# Side-chain swaps in a nanobody against arsenate reductase

The target was arsenate reductase from Actinomycetota.

Target sequence: MGIEVDVVLYMKEPPDGELLTRIIKGLEDPVEDLVRKDSKFKKMELVADDYVGNIKAVVELLSNQKALLQRPLVVKGKIDGSGSLKAIIGRPKDRIVDFIKS

Starting nanobody, numbered sequentially rather than by an antibody scheme: QVQLQESGGGLVQAGGSLRLSCAASGSDFSDFLTGWYRQAPGKQRELLASILGNDYRDYADSVKDRFTISRDNAKNTVYLQINSLKPEDTAVYYCNSLMRSEGGRFYEYWGQGTQVTVSS

Modelled complex:
């Protein structure tokens, strides 16, 4: 028997800021982990500590610098609805599998 | 009916290479998360590499310098290139995919496995 699951994976671009904020409310990971601290982050001279626990800063950054999204961002629930969402950062693969099945 | 079929295993000398294949029938790999695992006798199954779409590839630290996962959408096949093989890499290698079945539900599928044996 299969389980009906509304699951969306964000691989390249974050969702819009309003939806992203809604997703963050159900995110199992610290919000700052959504931001990749790669060479682009360092070239922009951004400071990782500025984003720790800071939902507004993370949403603003990812709205303007979509390539900094840590991926995949895995979201469970009805995105077009008004209900609560659950989310994880899908690394490693087994985490995604367990999340979809839960 | 969705099925996964691994191939490409065999006996190889240490330092050698193999390319493992995971061919899917009944569904398209391009939209689903596929991973390679291995299990040695008496050990737990371990995730080695995974692929989703064009932009997500992830590797276990123990193999990231030697193994490469890739996909050929035209052949509906995911590959694992395994290089610089060591006796410690001896195991049954399994393909796993989270795929959409008919009716819009997601299911997890395992292949039957392919044996890789690395002689010293």
């Amino acid at each position: 028997m299969g389980i009906e699951v509304d699951v969306v994976l964000y691989m390249k671009e974050p969702p819009d800021g309003e939806l992203l904020t809604r997703i963050i409310k159900g995110l199992e990971d610290p919000v700052e982990d959504l931001v990749r601290k790669d060479s682009k982050f360092k070239k922009m001279e951004l400071v990782a500590d500025d984003y720790v626990g800071n939902i507004k800063a993370v949403v603003e950054l990812l709205s303007n610098q979509k390539a900094l999204l840590q991926r995949p961002l895995v979201v469970k629930g009805k995105i077009d609805g008004s209900g609560s969402l659950k989310a994880i950062i899908g690394r490693p693969k087994d985490r995604i599998v367990d999340f979809i099945k839960s | 009916q969705v099925q996964l079929q691994e191939s490409g295993g065999g006996l190889v000398q240490a330092g050698g290479s193999l390319r493992l294949s995971c061919a899917a029938s009944g569904s398209d790999f391009s939209d689903f998360l596929t991973g390679w695992y291995r299990q040695a006798p008496g050990k737990q199954r371990e995730l080695l590499a995974s692929i989703l779409g064009n932009d997500y590839r992830d590797y276990a630290d123990s193999v990231k310098d030697r193994f490469t996962i890739s996909r050929d959408n035209a052949k509906n096949t995911v590959y694992l290139q395994i290089n610089s093989l060591k006796p410690e890499d001896t195991a049954v290698y399994y393909c796993n995919s989270l795929m959409r079945s008919e009716g819009g539900r997601f299911y997890e599928y395992w292949g039957q496995g392919t044996q890789v044996t690395v002689s010293s």

All structures and binding outcomes here were predicted by computer, and none was measured.

## Gly35→Glu, Asn96→Gly and Tyr107→Ser

In the binder's CDR1, Gly35 grazed target Lys93. In CDR3, Asn96 hydrogen-bonded to that lysine, and Tyr107 lay against target Met1 and Gly2. Swapping all three undermined the predicted interaction, and the starting design was kept.

The mutant could not be placed reliably on the target. It had lost a hydrogen-bonding amide and an aromatic ring while gaining a charge, and any of these could have been responsible.

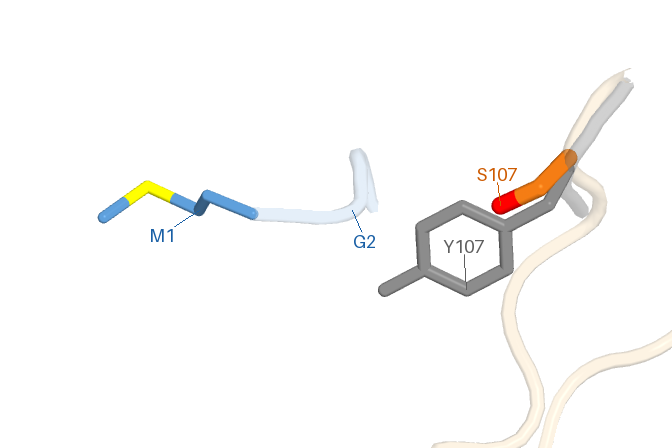
Tyr107→Ser on the earlier pose beside target Met1 and Gly2, with the old side chain gray, the new one orange and target residues blue. In every panel, a dashed line is a polar contact in that particular model; the text counts only contacts that most of the models share.

## Glu108→Tyr

Glu108, in the binder's CDR3, formed a salt bridge with target Lys101. The tyrosine mutant was predicted to be a worse binder than the starting design and was dropped.

No dependable pose emerged. A neutral tyrosine cannot offset a lysine's charge, so losing the ion pair was a likely cause.

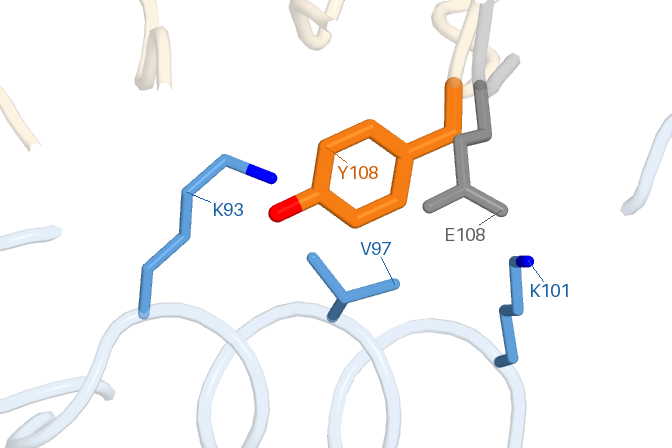
Glu108→Tyr on the earlier pose, with target Lys93, Val97 and Lys101.

## Leu33→Lys, Asp55→Asn and Asp58→Leu

The binder's CDR1 residue Leu33 rested on target Lys93 and Ile96. In CDR2, Asp55 skimmed target Met11, Lys12 and Arg71, while Asp58 paired with target Arg91. The model suggested that these swaps hindered recognition, so they were discarded.

The binding arrangement became uncertain. Together the swaps removed two negative charges and added a positive one, which may have suited this lysine- and arginine-rich surface poorly.

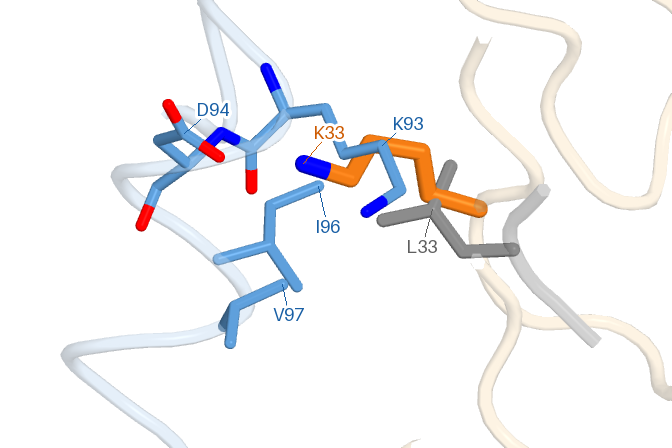
Leu33→Lys on the earlier pose, with target Lys93, Asp94, Ile96 and Val97.

## Tyr56→Trp

Tyr56, in the binder's CDR2, contacted target Met11, Pro72 and Arg91 and hydrogen-bonded to the backbone of target Gly90. Tryptophan here favored binding in the model, and the mutant became the best design so far.

The indole kept all three packing partners and added target Arg71, whose backbone replaced that of Gly90 as the hydrogen-bond partner. The broader ring probably covered more of the patch, since arginine, methionine and proline all sit well against aromatic faces.

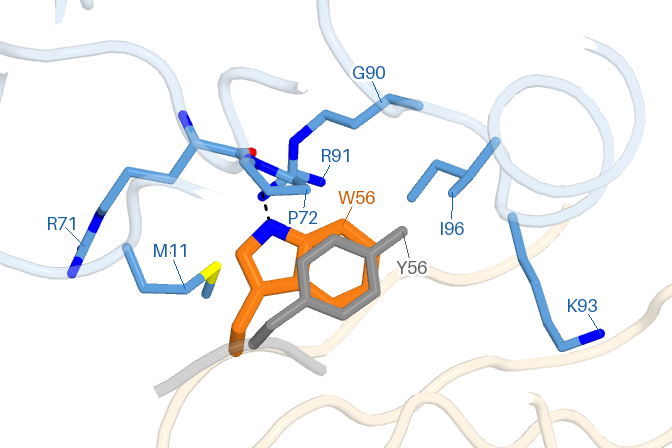
Tyr56→Trp among target Met11, Arg71, Pro72, Gly90 and Arg91.

## Thr34→Ser

The binder's Thr34, in CDR1, made only glancing contact with target Lys93. With serine, the computed interaction was weakened, and threonine stayed.

Serine touched the lysine just as lightly, so the contacts did not explain the decline. Threonine's branched side chain may have helped hold the local backbone in shape.

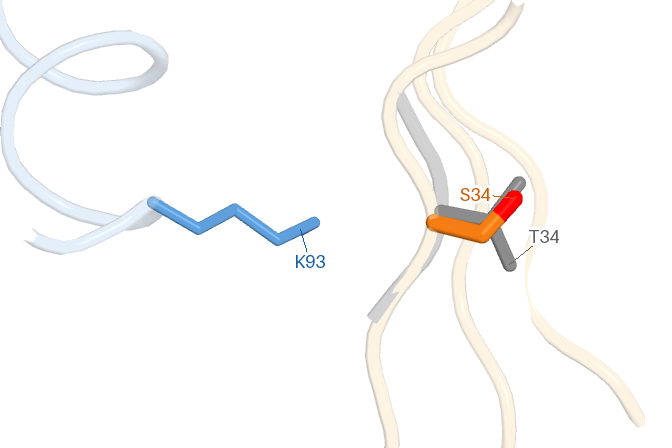
Thr34→Ser near target Lys93.

## Ser50→Tyr, Leu52→Tyr and Asn96→Gln

The binder's Ser50 (CDR2) sat against target Lys93, to which Asn96 was hydrogen-bonded, and Leu52 (CDR2) touched target Met11 and Pro72. This mutant was predicted to bind far worse than the best design so far and was set aside.

The model could not settle on a complex. Every swap enlarged a side chain already touching the target, making crowding plausible, though none could be singled out.

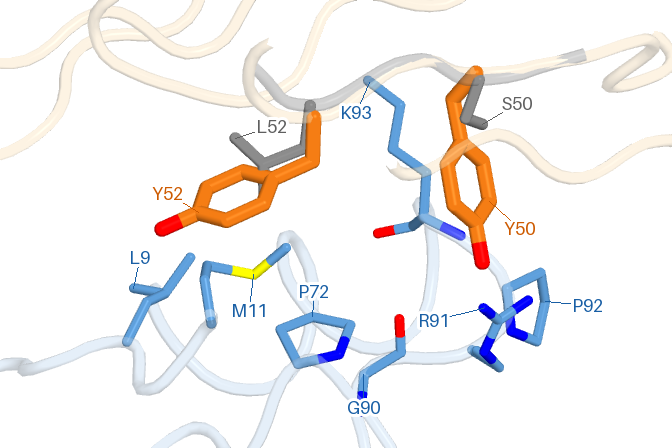
Ser50→Tyr and Leu52→Tyr on the earlier pose, with target Met11, Pro72 and Lys93.

## Asn96→Leu

This swap altered only the binder's Asn96, a hydrogen-bond partner of target Lys93. The model indicated that leucine severely hindered recognition, and asparagine was retained.

No trustworthy pose remained. Leucine resembles asparagine in shape but cannot accept a hydrogen bond, so it probably left the lysine's charged tip against a nonpolar group. The earlier mutants carrying glycine or glutamine here had also declined, although alongside other swaps.

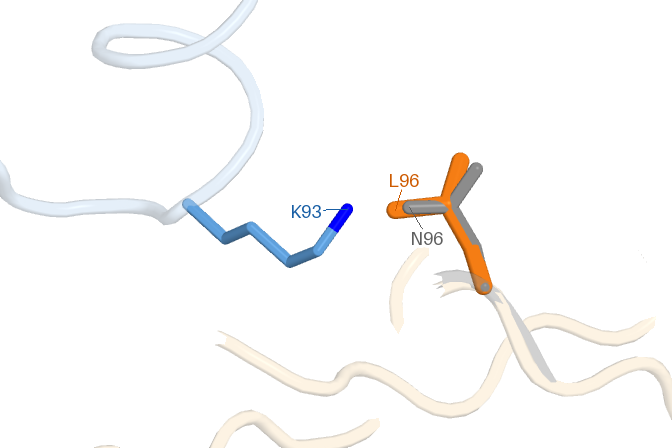
Asn96→Leu on the earlier pose, beside target Lys93.

## Phe32→Trp

Phe32, in the binder's CDR1, had no consistent contact with the target. Tryptophan at this position favored predicted binding and joined Trp56 in the best design so far.

The new ring had no lasting contact either, leaving the gain unexplained. An indirect effect on the loop's shape was one possibility.

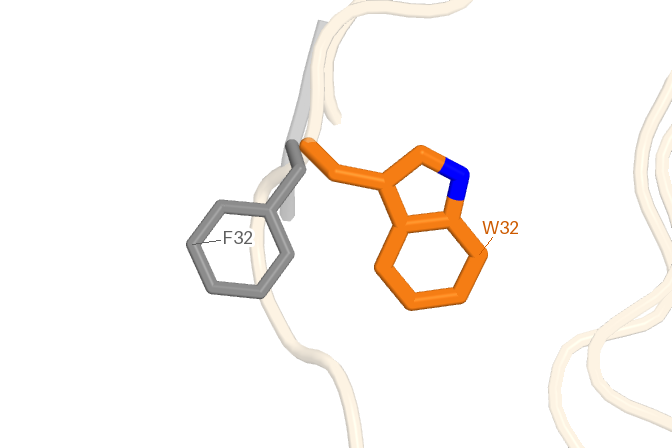
Phe32→Trp, with no target residue close enough to be drawn.

## Leu52→Pro and Phe106→Lys

The binder's Leu52 now lay against target Leu9, Met11 and Pro72. Phe106, in CDR3, nestled against target Val5, Val7 and Ile100 and shared a backbone hydrogen bond with target Ile3. The two swaps badly undermined the modelled interaction and were not kept.

The mutant's position on the target was unresolved. Proline could have distorted CDR2, and lysine would have brought a charge into a hydrophobic patch. Either might have sufficed.

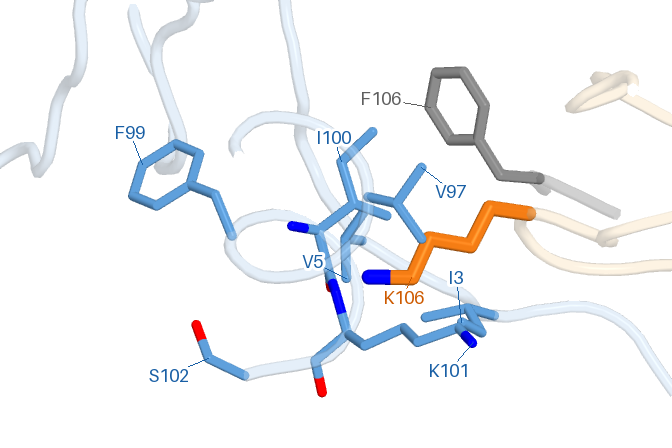
Phe106→Lys on the earlier pose, with target Ile3, Val5 and Ile100.

## Gly35→Ser

The binder's Gly35 lay just within reach of target Lys93. The serine mutant was expected to be a much worse binder than the best design so far, so glycine remained.

Even this small addition left no convincing pose. Given the earlier decline of the mutant containing Glu35, the site may have had no room for a side chain, or may have needed glycine's backbone freedom.

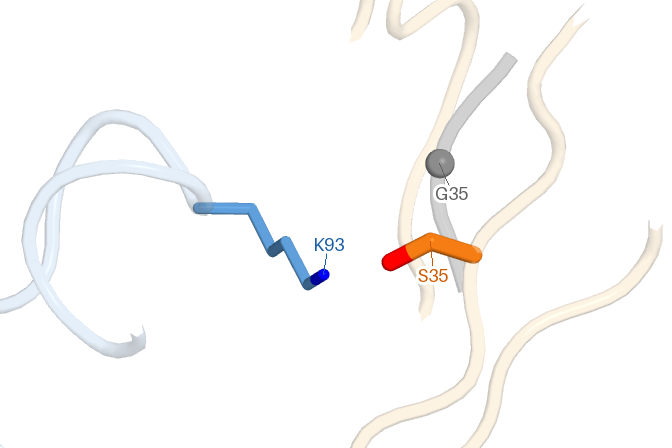
Gly35→Ser near target Lys93.

## Thr34→Ser with Trp32 present

The binder's Thr34, still only brushing target Lys93, was swapped in the design that now carried Trp32. The model suggested that serine again hindered recognition, and it was not adopted.

The light contact with the lysine persisted, but binder Leu52 lost its hold on target Pro72. The missing methyl group may therefore have acted indirectly, by shifting neighboring residues.

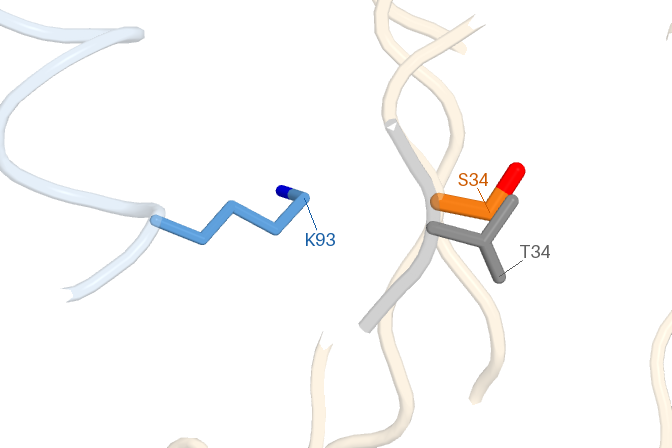
Thr34→Ser beside target Lys93.

## Thr34→Val, Gly35→Phe and Ser50→Gly

All three binder residues bordered target Lys93, Ser50 closely and the others loosely. Together the swaps strongly disfavored computed binding, and the best design so far stood.

No credible complex was found. If serine was already too large at position 35, phenylalanine would fit still less, although the other two swaps could also have contributed.

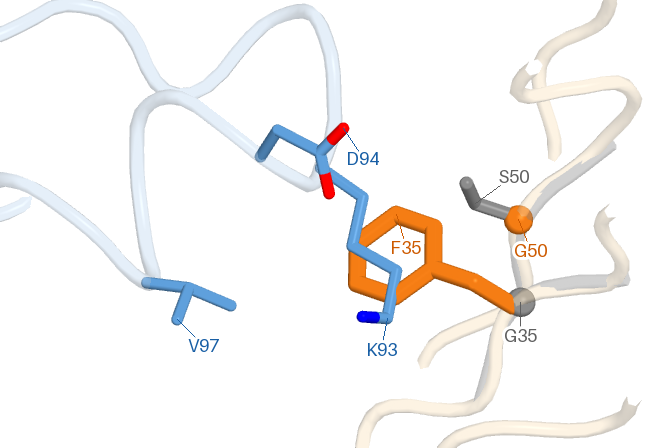
Gly35→Phe and Ser50→Gly on the earlier pose, with target Lys93, Asp94 and Val97.

## Asn54→Asp

Asn54, in the binder's CDR2, had no regular partner on the target. Aspartate undermined the predicted interaction, and the mutant was dropped.

The new side chain found no partner either, while binder Arg105 in CDR3 lost a salt bridge to target Glu4. That loss might have mattered, but its link to the swap was unclear.

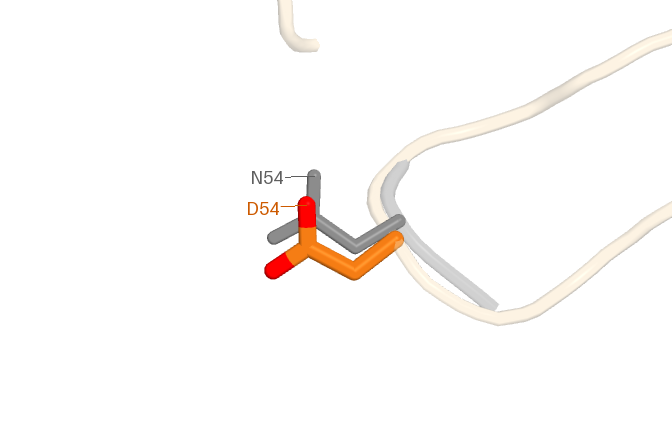
Asn54→Asp, with the old binder laid onto the new pose and no target residue close enough to be drawn.

## Leu33→Ile, Leu52→Phe and Trp56→Phe

The binder's Leu33 touched target Lys93 and Ile96, and Leu52 touched target Leu9, Met11 and Pro72. Trp56 spanned target Met11, Arg71, Pro72 and Arg91, with a hydrogen bond to the Arg71 backbone. The triple mutant was predicted to bind far worse than the best design so far and went no further.

Ile33 no longer reached target Ile96, Phe52 missed target Leu9, and Phe56 kept only target Arg91. Elsewhere, binder Phe106 lost target Val5, although binder Asn54 gained packing and a hydrogen bond with target Met11. All three replacements were hydrophobic, which suggested that shape mattered as well as chemical class.

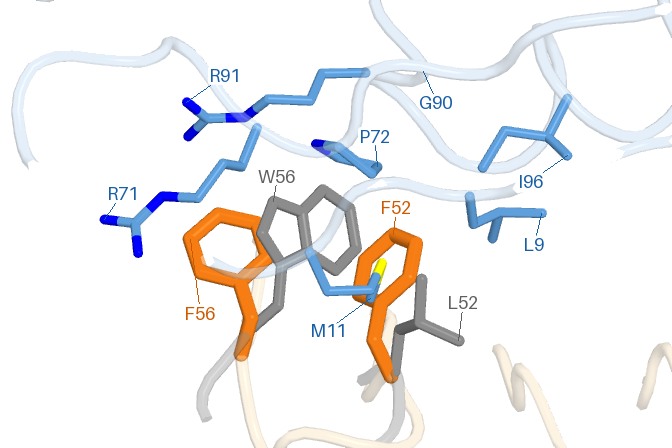
Leu52→Phe and Trp56→Phe among target Leu9, Met11, Arg71, Pro72 and Arg91.

## Phe106→Tyr

The binder's Phe106 covered target Val5, Val7 and Ile100, and its backbone bonded to that of target Ile3. According to the model, tyrosine greatly hindered recognition, so phenylalanine stayed.

Tyr106 kept target Val7 and Ile100 and reached Leu9, but lost Val5 and the Ile3 bond. Binder Arg100 also lost its hydrogen bond to the target Val7 backbone, while binder Leu47 gained contact with target Asp94. The hydroxyl probably fitted the nonpolar patch poorly and displaced CDR3, consistent with the decline of the mutant containing Lys106.

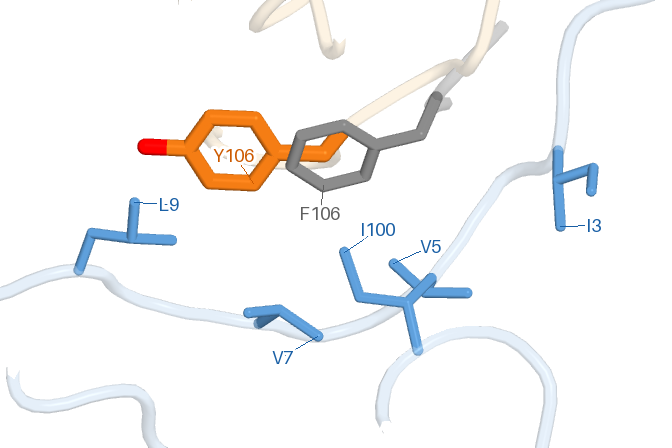
Phe106→Tyr with target Ile3, Val5, Val7, Leu9 and Ile100.

## Gly53→Phe and Asn54→Asp

Neither of these neighbors in the binder's CDR2 held a stable contact with the target. Swapping both favored predicted binding, and both were carried forward.

Phe53 had no persistent contact, and Asp54 only grazed target Met11. However, binder Trp32 now settled onto target Val7, Leu9 and Ile96. This hydrophobic packing apparently outweighed the loss of two polar links, from binder Trp56 to the target Arg71 backbone and from binder Asp58 to target Arg91. Since Asn54→Asp alone had been unfavorable, the gain probably came from Phe53 or from the pairing.

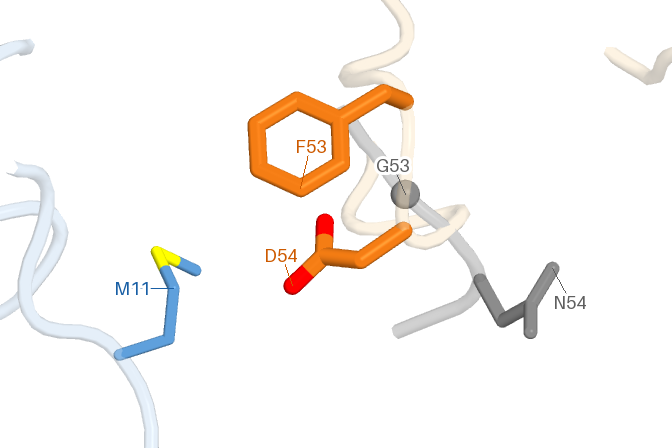
Gly53→Phe and Asn54→Asp near target Met11.

## Leu98→Val

Leu98, in the binder's CDR3, lightly touched target Val97 and Ile100. With valine, the modelled interaction was weakened, and leucine was kept.

Val98 brushed only target Val97. The shorter side chain presumably fell short of target Ile100, suggesting that even marginal hydrophobic contact was useful.

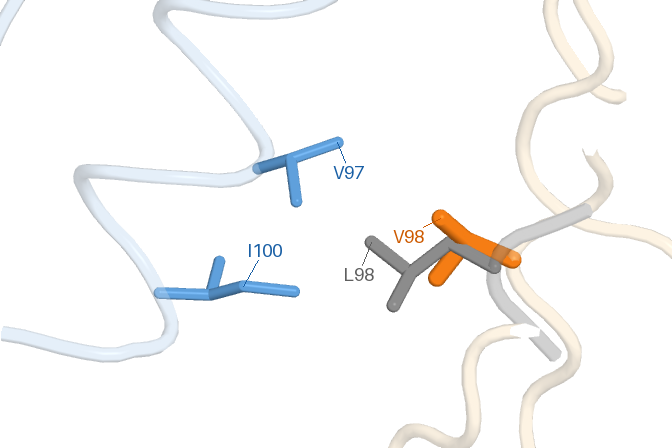
Leu98→Val facing target Val97 and Ile100.

## Ser30→Ile, Thr34→Ser and Met99→Phe

The binder's Ser30 (CDR1) and Met99 (CDR3) had no sustained target contacts, and Thr34 skimmed target Lys93. The mutant was predicted to be a better binder than the best design so far, and all three swaps were kept.

Ile30 and Phe99 formed no regular contacts, and Ser34 still only skimmed the lysine, so the contacts offered no explanation. Thr34→Ser had twice been unfavorable alone, so the other swaps may have compensated for it or changed its effect.

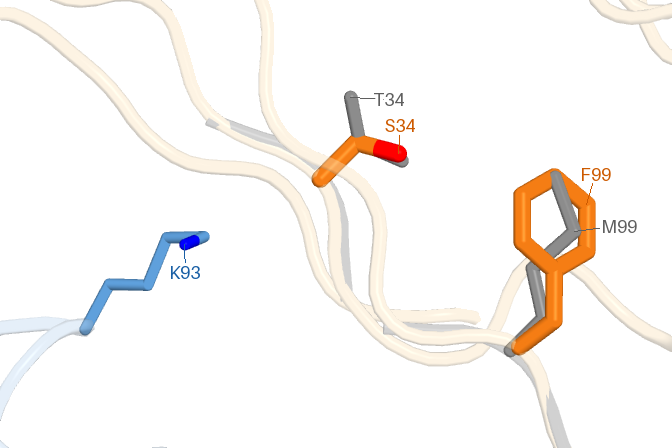
Thr34→Ser and Met99→Phe, with target Lys93.

## The resulting design

The best design overall carried Ser30→Ile, Phe32→Trp, Thr34→Ser, Gly53→Phe, Asn54→Asp, Tyr56→Trp and Met99→Phe. It was predicted to bind far better than the starting nanobody, with a confidently modelled interface.

Final sequence: QVQLQESGGGLVQAGGSLRLSCAASGSDFIDWLSGWYRQAPGKQRELLASILFDDWRDYADSVKDRFTISRDNAKNTVYLQINSLKPEDTAVYYCNSLFRSEGGRFYEYWGQGTQVTVSS

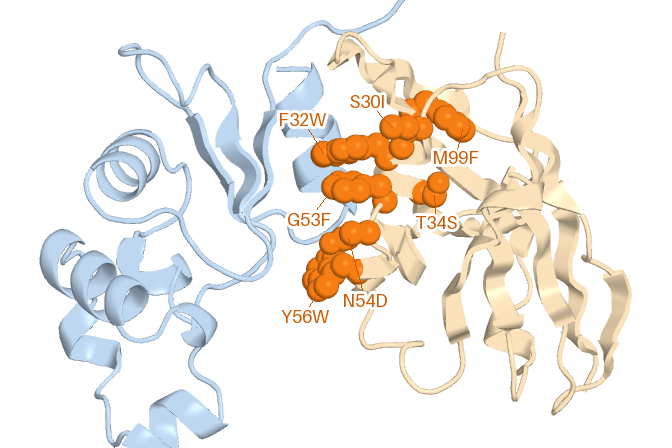
The whole final complex, with the target pale blue, the binder pale orange and side chains that differ from the start as orange spheres.

## What the target asked of a binder

The predictions favored a close, polar fit around target Lys93. Binder Asn96 and framework Tyr37 hydrogen-bonded to it, with Tyr37 also bonding to target Asp94. Binder Leu33, Leu47 and Ser50 lined the site, and position 35 did best as glycine.

The target's hydrophobic surface of Val5, Val7, Leu9, Ile96 and Ile100 favored large, mostly nonpolar partners. Binder Trp32 and Phe106 covered it, Phe53 finally reached target Leu9, and leucine served better than valine at binder position 98. Nearby, the broad ring of binder Trp56 suited target Met11, Arg71, Pro72 and Arg91, assisted by binder Leu52.

CDR3 supplied further anchors. Binder Arg100, Arg105 and Phe106 hydrogen-bonded to the target backbone at Val7, Gly2 and Ile3, respectively, and binder Tyr107 covered target Met1 and Gly2. Salt bridges joined binder Glu108 to target Lys101 and binder Arg105 to target Glu4, whereas the one to target Arg91 was dispensable in the model.

The predictions argued against adding a side chain at binder position 35, removing the hydrogen-bonding group at 96, introducing polarity at 106 or giving up the negative charge at 108.